# Editing an antibody against TATA-box-binding protein

The target is TATA-box-binding protein from Cenarchaeum symbiosum.

Target sequence: MLDPRTRPRVVNVVSTSDLVQRVSAKKMAAMPCCMYDEAVYGGRCGYIKTPGMQGRVTVFISGKMISVGARSVRASFGQLHEARLHLVRNGAAGDCKIRPVVRNIVATVDAGRNVPIDRISSRMPGAVYDPGSFPGMILKGLDSCSFLVFASGKMVIAGAKSPDELRRSSFDLLTRLNNAGA

Starting antibody Fv, each chain numbered sequentially: VH: EVQLVESGGGLVKPGGSLRLSCAASGFTFSSYWMHWVRQAPGKGLEWVGEIIPIFGHTKYNEKFKSRFTISLDNSKNTLYLQMGSLRAEDTAVYYCARYYYGSGSYYFDYWGQGTTVTVSS VL: DIVMTQSPDSLAVSLGERATISCKASQSVDYSGDSYMNWYQQKPGQPPKLLIYAASDLESGIPARFSGSGSGTDFTLTISSLEPEDFATYYCQQSHEDPFTFGQGTKLEIK

Modelled complex:
């Protein structure tokens, strides 16, 4: 019934990179589009959000960076590259190259109809469903992925490390739900 | 290299409490489901419960739900089993194990060495 | 709860010979053509080690002399030619539904 080839909608990508150098707290405090407050996180990081970013980049004094809130891998890596450029232009870091890495992709799938998770969870191996303490059915997916399925037919895929892994996991989830009578 | 190392076992009197730890290396707990399994002396293996870190959910064998609590500290990459109201029958080696799904199957692919809990007067 | 019953409780076999261990589930552990049944090896003072998952799939790094077969409620672990390191206790385990349950174990001893 559900089409296993339904494309999941990416809603958040977390990626990281390392400038491999210390970043000037003084320069970050003075930069536009950068929030740095010594009282926050012990003064160990600043937050960069330029107008073009979907999300933001956390920059640590150690040179490590975390991109959050982008809705694609391309946009997530773009945020890290933009943060690097912004730091270099403002003298907070020396010129450098970075090699971004995806850490987590979260995506949604909508069945477009209700899913009988009460019935399915009683049949389906590995289903975790405790409606008294958690409103959805949880399944372990392939590799790093986990699934959350709501009775409304909305579903979350979390933990994917690449778009290809996400697509395989989505296909796996929808196939398992169909076999369970969804 | 994936490694799991349990600690915190020891001798405790009936009615007492104990917290077991499982430290992980070679992987991050937030990417996997983690379980506790125990083995009484000369007996088989018994599932205690699980934690699903990415959604913050725990599930227990009903036998243990009210007395045992599973938690984790992501900053230390460490899983905990808090045991209370201990009884003689809780004497066992306690293992942490990593849960895996692949090719239409679920299994425990890595186990720690275990830590021994002895409940005796 | 699904009860997993192994037979025999213990088995004595000579080096180089074949060993066969049976596991019966109180109800089917199959779903959509897959068997949710695993085999573990445990040596004294050590944790269990995964040998076989999905009834017949060999875990990476496990010697080819180990094999599993069966479906539904009846499963078999076979060691085709015993080596000294194979003397251990073997457990079957269902992952079809919680609580996950293990067989009582089969101790494999040198004859």
């Amino acid at each position: 019934m559900l089409d296993p080839r339904t494309r999941p909608r990416v809603v958040n990508v977390v990626s990281t990179s390392d400038l491999v150098q210390r970043v000037s707290a003084k320069k970050m405090a003075a930069m536009p589009c950068c929030m740095y407050d010594e009282a926050v996180y012990g003064g160990r990081c600043g937050y960069i959000k330029t107008p073009g970013m979907q999300g933001r980049v956390t920059v640590f004094i150690s040179g490590k960076m975390i991109s959050v809130g982008a809705r694609s891998v391309r946009a997530s890596f773009g945020q890290l590259h933009e943060a690097r450029l912004h730091l270099v232009r403002n003298g907070a870091a020396g010129d450098c190259k970075i090699r971004p890495v995806v850490r987590n992709i979260v995506a949604t799938v909508d069945a477009g109809r209700n899913v009988p998770i009460d019935r399915i969870s009683s049949r389906m191996p590995g289903a975790v469903y405790d409606p008294g303490s958690f409103p959805g059915m949880i399944l372990k997916g392939l590799d790093s992925c986990s699934f959350l399925v709501f009775a409304s037919g909305k579903m979350v895929i979390a933990g994917a490390k690449s778009p290809d892994e996400l697509r395989r996991s989505s296909f796996d989830l929808l196939t398992r739900l169909n076999n369970a009578g969804a | 290299e994936v490694q799991l190392v349990e600690s915190g076992g020891g001798l405790v009197k009936p009615g007492g409490s104990l917290r077991l730890s499982c430290a992980a290396s070679g992987f991050t707990f937030s990417s996997y489901w983690m379980h506790w399994v125990r083995q009484a002396p000369g007996k088989g293996l018994e599932w205690v419960g699980e934690i699903i870190p990415i959604f913050g959910h725990t599930k227990y064998n009903e036998k243990f739900k009210s007395r045992f609590t599973i938690s984790l500290d992501n900053s230390k990459n460490t899983l905990y089993l808090q045991m209370g109201s201990l009884r003689a029958e809780d004497t066992a080696v306690y293992y942490c194990a990593r849960y895996y799904y692949g090719s239409g199957s679920y299994y425990f692919d890595y186990w720690g060495q275990g830590t021994t809990v002895t409940v005796s007067s | 709860d699904i009860v997993m019953t192994q037979s025999p409780d213990s088995l004595a076999v000579s080096l180089g010979e074949r060993a066969t261990i049976s596991c019966k589930a109180s109800q089917s552990v199959d779903y959509s053509g897959d068997s949710y049944m695993n085999w573990y090896q445990q040596k004294p003072g050590q944790p269990p080690k995964l040998l076989i998952y999905a009834a017949s799939d060999l875990e990476s790094g496990i010697p080819a002399r180990f094999s599993g077969s069966g479906s539904g409620t009846d499963f078999t672990l076979t060691i085709s030619s015993l080596e000294p390191e194979d003397f251990a206790t073997y457990y079957c385990q269902q992952s079809h539904e919680d609580p996950f349950t293990f067989g009582q174990g089969t101790k494999l001893e040198i004859k």

Every structure and change in binding described here is predicted, not measured.

## Mutant 1

Q: What does heavy-chain F55W/K59N, in CDR-H2, do to the starting design?

A: It ranks far worse, with no reliable binding pose. Phe55 had rested against target Ile138, Ser146, Phe147, Leu148 and Ala158, while Lys59 grazed target Val128. Tryptophan may be too bulky for that largely hydrophobic patch, but either edit could be responsible. The starting design remains the parent, the best design so far.

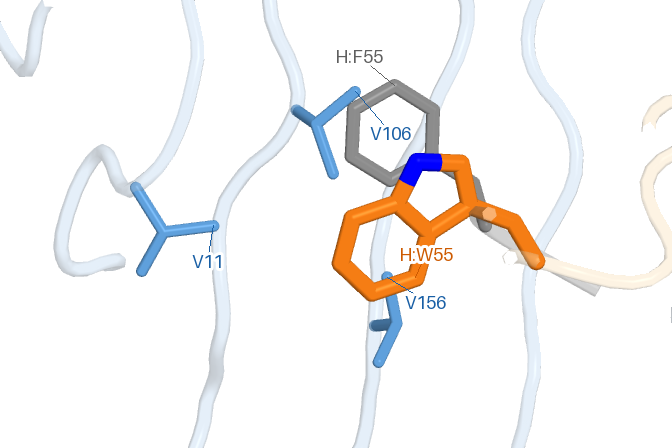
Heavy-chain F55W with target Val11, Val106 and Val156, the parent overlaid on the mutant's pose (old side chain gray, new orange, target blue). These views use one predicted model apiece and draw its polar contacts as dashes; the text counts only contacts that most of the models share.

## Mutant 2

Q: How does heavy-chain I52L/Y101L fare together with light-chain Y31F?

A: This mutant ranks far worse and cannot be placed with confidence. In the parent, heavy-chain Ile52 meets target Val128 and Ile138, and heavy-chain Tyr101 lies against target Lys140, Gly141, Leu142 and Arg176. Light-chain Tyr31 covers target Arg123 through Pro125 and hydrogen-bonds to the Ala180 backbone. Losing Tyr101's broad ring is one plausible cause, though no edit is isolated.

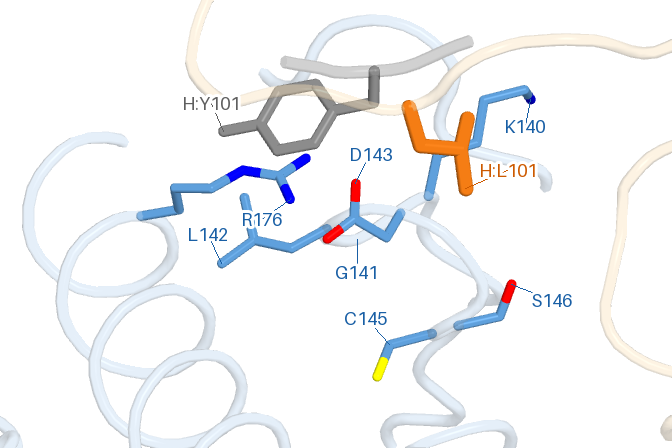
Heavy-chain Y101L with target Lys140, Gly141, Leu142 and Arg176.

## Mutant 3

Q: What comes of heavy-chain H57Y/K59N in CDR-H2?

A: The pair ranks far worse, leaving the pose uncertain. His57 had touched target Ile138, and Lys59 only brushed target Val128, so these modest contacts do not explain the drop. K59N has now appeared in two large setbacks, which makes it a suspect.

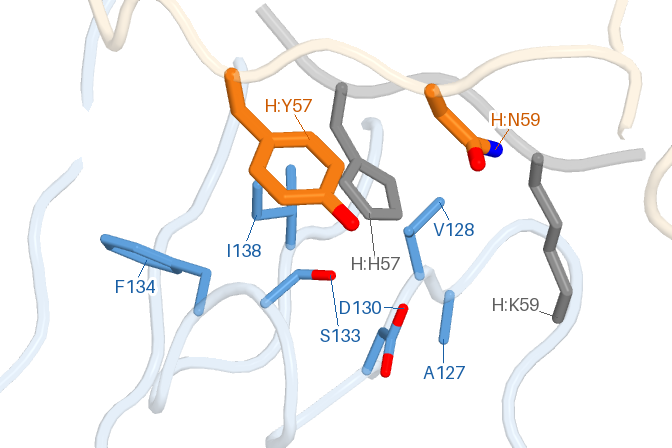
Heavy-chain H57Y/K59N with target Val128, Asp130, Phe134 and Ile138.

## Mutant 4

Q: What if heavy-chain F55M/Y99T/Y106W is combined with light-chain Y36I?

A: The result ranks far worse, and no dependable complex emerges. Four aromatic contacts change at once. Besides Phe55 on its hydrophobic patch, heavy-chain Tyr99 had leaned on target Lys140, and light-chain Tyr36 on target Pro125. Heavy-chain Tyr106 had hydrogen-bonded to target Arg176 and the Pro125 backbone. Flat rings suit proline and the carbon stem of lysine, so that fit may be lost, but the blame cannot be divided.

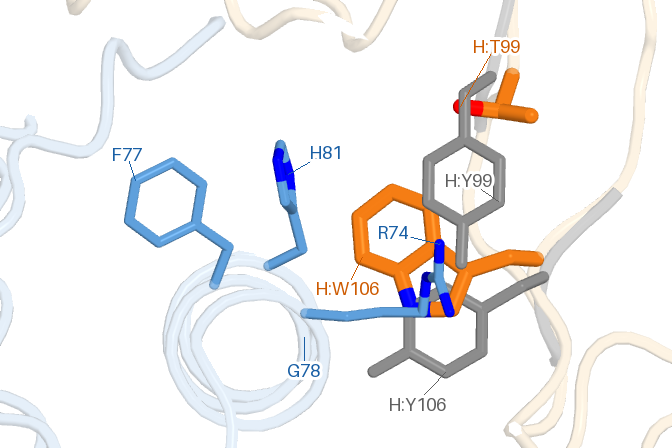
Heavy-chain Y99T/Y106W with target Arg74, Phe77, Gly78 and His81, the parent overlaid on the mutant's pose.

## Mutant 5

Q: Where does heavy-chain S31D/H57Y/Y100T/Y110H land?

A: It ranks better and becomes the parent. In CDR-H1, Asp31 replaces serine's hydrogen bond to target Lys161 with a salt bridge and also touches target Ser144. In CDR-H2, the larger Tyr57 keeps target Ile138 and reaches Val128 and Phe134, although heavy-chain Ile52 loses Val128. Neither Thr100 nor His110, in CDR-H3, makes a lasting contact.

Charge pairing and wider hydrophobic cover are the likely gains, with neither tested alone. Since H57Y is tolerated here, suspicion in mutant 3 shifts further toward K59N.

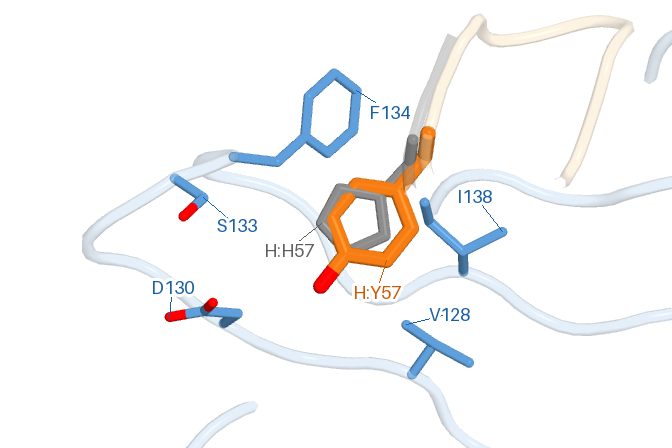
Heavy-chain H57Y with target Val128, Asp130, Phe134 and Ile138.

## Mutant 6

Q: What does the single CDR-H1 edit heavy-chain W33V do?

A: The design ranks far worse and has no trustworthy pose. Trp33 had spanned target Val128, Ile138, Leu139 and Lys140 while hydrogen-bonding to Ser146. Valine's small side chain can neither cover that surface nor make the bond, which suggests that Trp33 is an anchor.

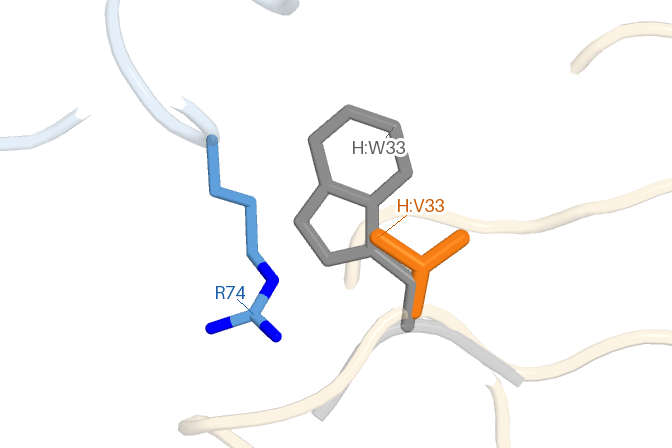
Heavy-chain W33V with target Arg74, the parent overlaid on the mutant's pose.

## Mutant 7

Q: How does heavy-chain D31T/Y32F, in the same loop, compare?

A: Ranking slightly better, it takes over as the parent. Thr31 trades the salt bridge to target Lys161 for a hydrogen bond and meets Gly159. Phe32 settles against target Asp143 and Ser144, where tyrosine had no stable contact.

Elsewhere, heavy-chain Phe55 gains target Phe134 and heavy-chain Tyr57 gains target Asp130, while light-chain Tyr31 loses its hydrogen bonds to the target backbone at Asn179 and Ala180. The small gain may reflect this overall reseating.

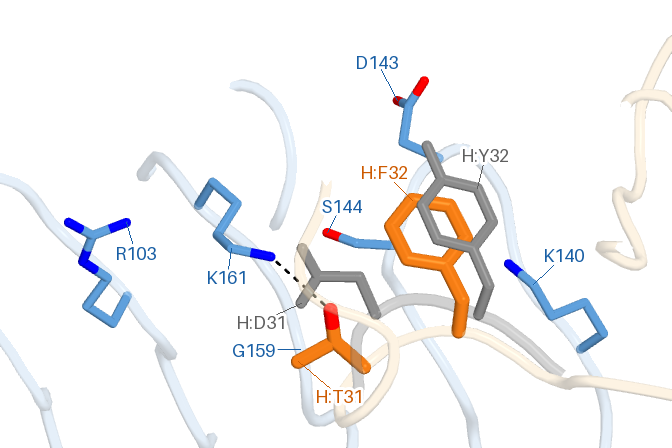
Heavy-chain D31T/Y32F with target Asp143, Ser144, Gly159 and Lys161.

## Mutant 8

Q: What happens with heavy-chain F32Y/E50M?

A: It ranks about the same, so the parent stays. Tyr32 meets target Asp143 and Ser144 just as phenylalanine does, suggesting that the hydroxyl matters little. In CDR-H2, Glu50 had only skimmed target Val128, and Met50 finds no consistent partner.

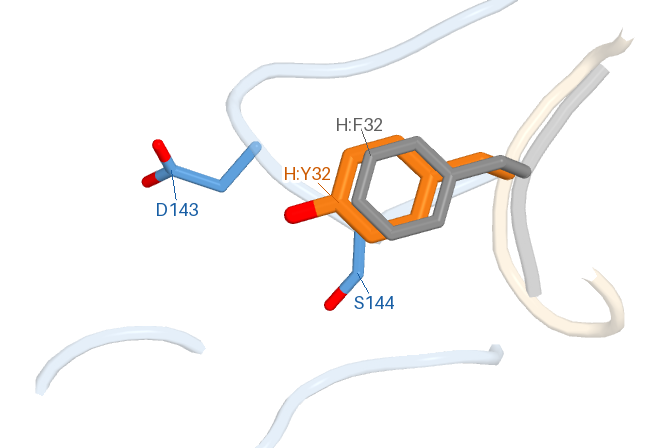
Heavy-chain F32Y with target Asp143 and Ser144.

## Mutant 9

Q: And heavy-chain S30N/F32Y, both in CDR-H1?

A: The ranking hardly moves, and neither edit is kept. Position 30 makes no regular target contact as serine or asparagine. Tyr32 holds target Ser144 but lets go of Asp143, apparently at little cost.

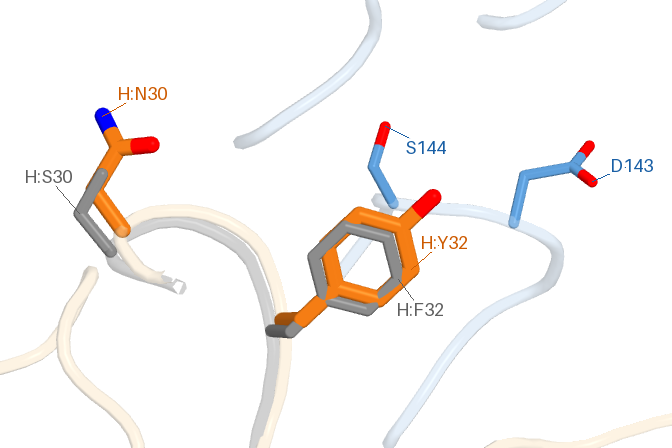
Heavy-chain S30N/F32Y with target Asp143 and Ser144.

## Mutant 10

Q: What is the effect of heavy-chain F32Y/K65R?

A: Mutant and parent rank about level, and the parent is retained. Tyr32 preserves the contacts with target Asp143 and Ser144. The framework edit swaps one positive side chain for another, and neither engages the target.

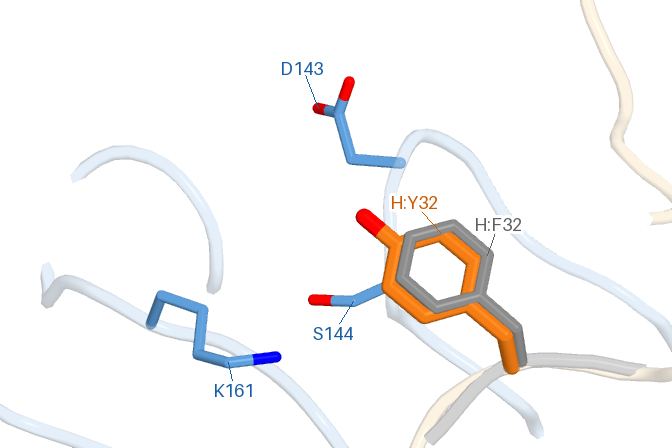
Heavy-chain F32Y with target Asp143, Ser144 and Lys161.

## Mutant 11

Q: How does heavy-chain F32Y do alongside light-chain Y31F?

A: It ranks roughly even and is not carried forward. Light-chain Phe31, in CDR-L1, keeps target Arg123, Met124 and Pro125 and adds Ala180, while heavy-chain Tyr32 retains only target Ser144. A ring seems sufficient at light-chain position 31 in this parent, hinting that mutant 2 suffered mainly from its heavy-chain edits.

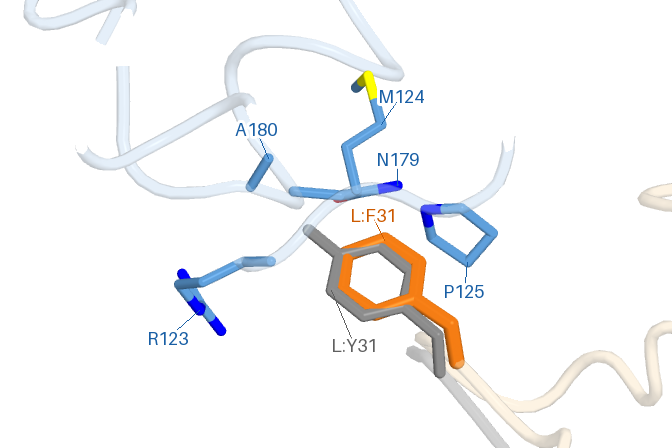
Light-chain Y31F with target Arg123, Met124, Pro125 and Ala180.

## Mutant 12

Q: What does heavy-chain F32Y/I54F bring?

A: This one ranks worse and is set aside. In CDR-H2, Phe54 keeps isoleucine's contact with target Ala158 and adds Val106, while the contacts at position 32 are unchanged. F32Y has repeatedly looked neutral, so I54F is the probable cause. The contacts do not show why, though a rigid ring may fit this spot awkwardly.

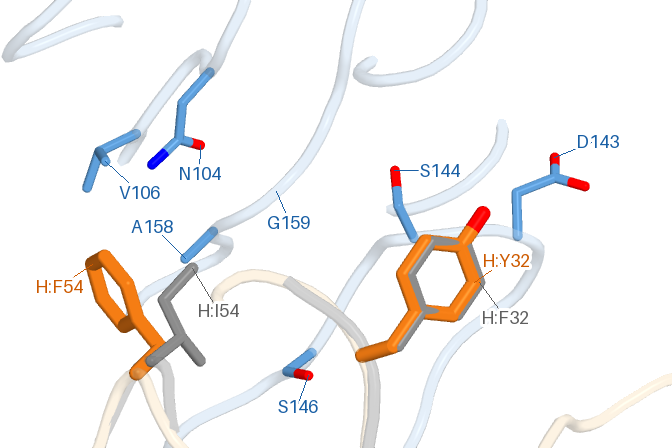
Heavy-chain F32Y/I54F with target Val106, Asp143, Ser144 and Ala158.

## Mutant 13

Q: What follows from heavy-chain T31N/F32Y with light-chain E97R/D98Y?

A: The combination ranks slightly better and becomes the parent. Two CDR-L3 positions that lacked stable contacts now engage: Arg97 hydrogen-bonds to the target backbone at Ser122 and Met124, and Tyr98 lies against target Gly126 and Val128. Heavy-chain Lys59 also settles on Val128, and light-chain Tyr31 regains its bond to target Ala180.

In exchange, heavy-chain Asn31 gives up target Gly159 and Lys161 for Ser144, heavy-chain Tyr32 only grazes target Asp143, and heavy-chain Phe55 loses target Phe134. The longer reach of arginine and tyrosine may narrowly outweigh those losses.

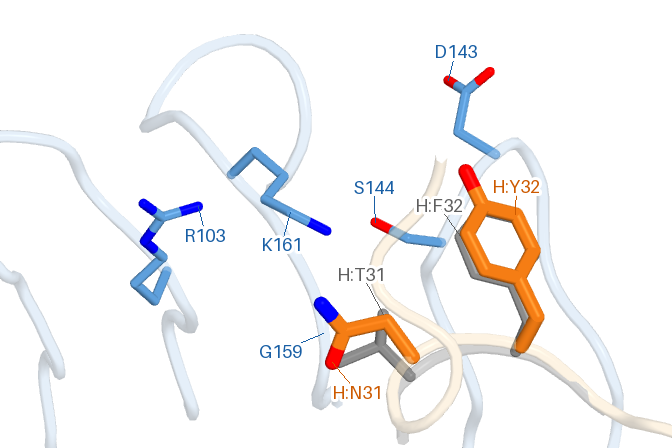
Heavy-chain T31N/F32Y with target Asp143, Ser144, Gly159 and Lys161.

## Mutant 14

Q: How does heavy-chain N31T with light-chain R97E/Y98E turn out?

A: It ranks about the same, leaving the parent in place. The glutamates lose the CDR-L3 contacts just gained. However, heavy-chain Thr31 recovers target Gly159 and the Lys161 hydrogen bond, and heavy-chain Tyr32 returns to target Asp143 and Ser144. Contacts in the two loops appear to offset one another.

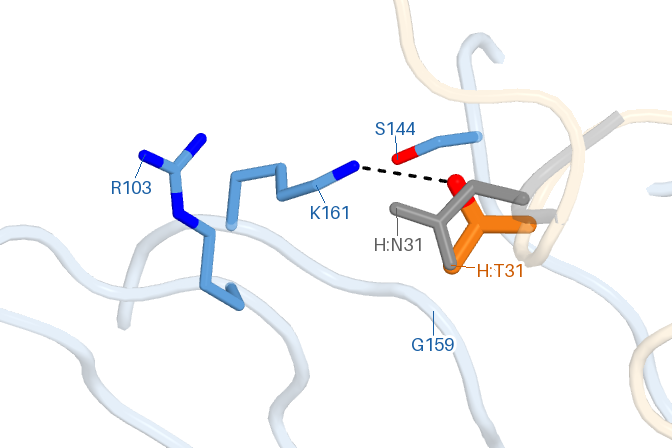
Heavy-chain N31T with target Arg103, Ser144, Gly159 and Lys161.

## The final design

Mutant 13 is the overall best and ranks far better than the start. It carries heavy-chain S31N/H57Y/Y100T/Y110H and light-chain E97R/D98Y.

Final sequence: VH: EVQLVESGGGLVKPGGSLRLSCAASGFTFSNYWMHWVRQAPGKGLEWVGEIIPIFGYTKYNEKFKSRFTISLDNSKNTLYLQMGSLRAEDTAVYYCARYTYGSGSYYFDHWGQGTTVTVSS VL: DIVMTQSPDSLAVSLGERATISCKASQSVDYSGDSYMNWYQQKPGQPPKLLIYAASDLESGIPARFSGSGSGTDFTLTISSLEPEDFATYYCQQSHRYPFTFGQGTKLEIK

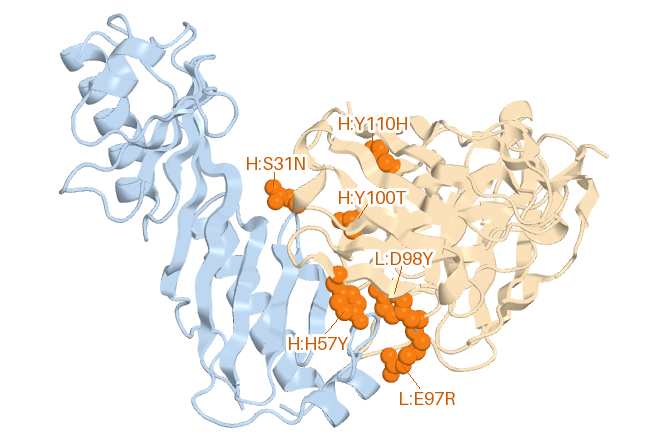
The final complex, target pale blue and binder pale orange, with side chains that differ from the start as orange spheres.

## What this target wants

The predictions favor an aromatic core over the target's strands around Ile138 and Ser146. Heavy-chain Trp33 has the clearest support, joined by Phe55 and by Tyr57, which in the final model also hydrogen-bonds to target Asp130. Heavy-chain Tyr101 and Tyr106 cover target Lys140 and Arg176. Light-chain Tyr36 and either tyrosine or phenylalanine at light-chain position 31 cover target Pro125.

The edges allow more choice. Small polar residues suit heavy-chain position 31, and phenylalanine or tyrosine serves at 32. Light-chain Arg97 and Tyr98 extend the interface, though a design with fuller CDR-H1 contacts ranks similarly without them.

The predictions disfavor valine at heavy-chain position 33 and the replacement of several contacting aromatics at once. Less directly, they favor keeping heavy-chain Ile54 over phenylalanine, and heavy-chain Lys59, which ends up in a salt bridge with target Asp130, over asparagine.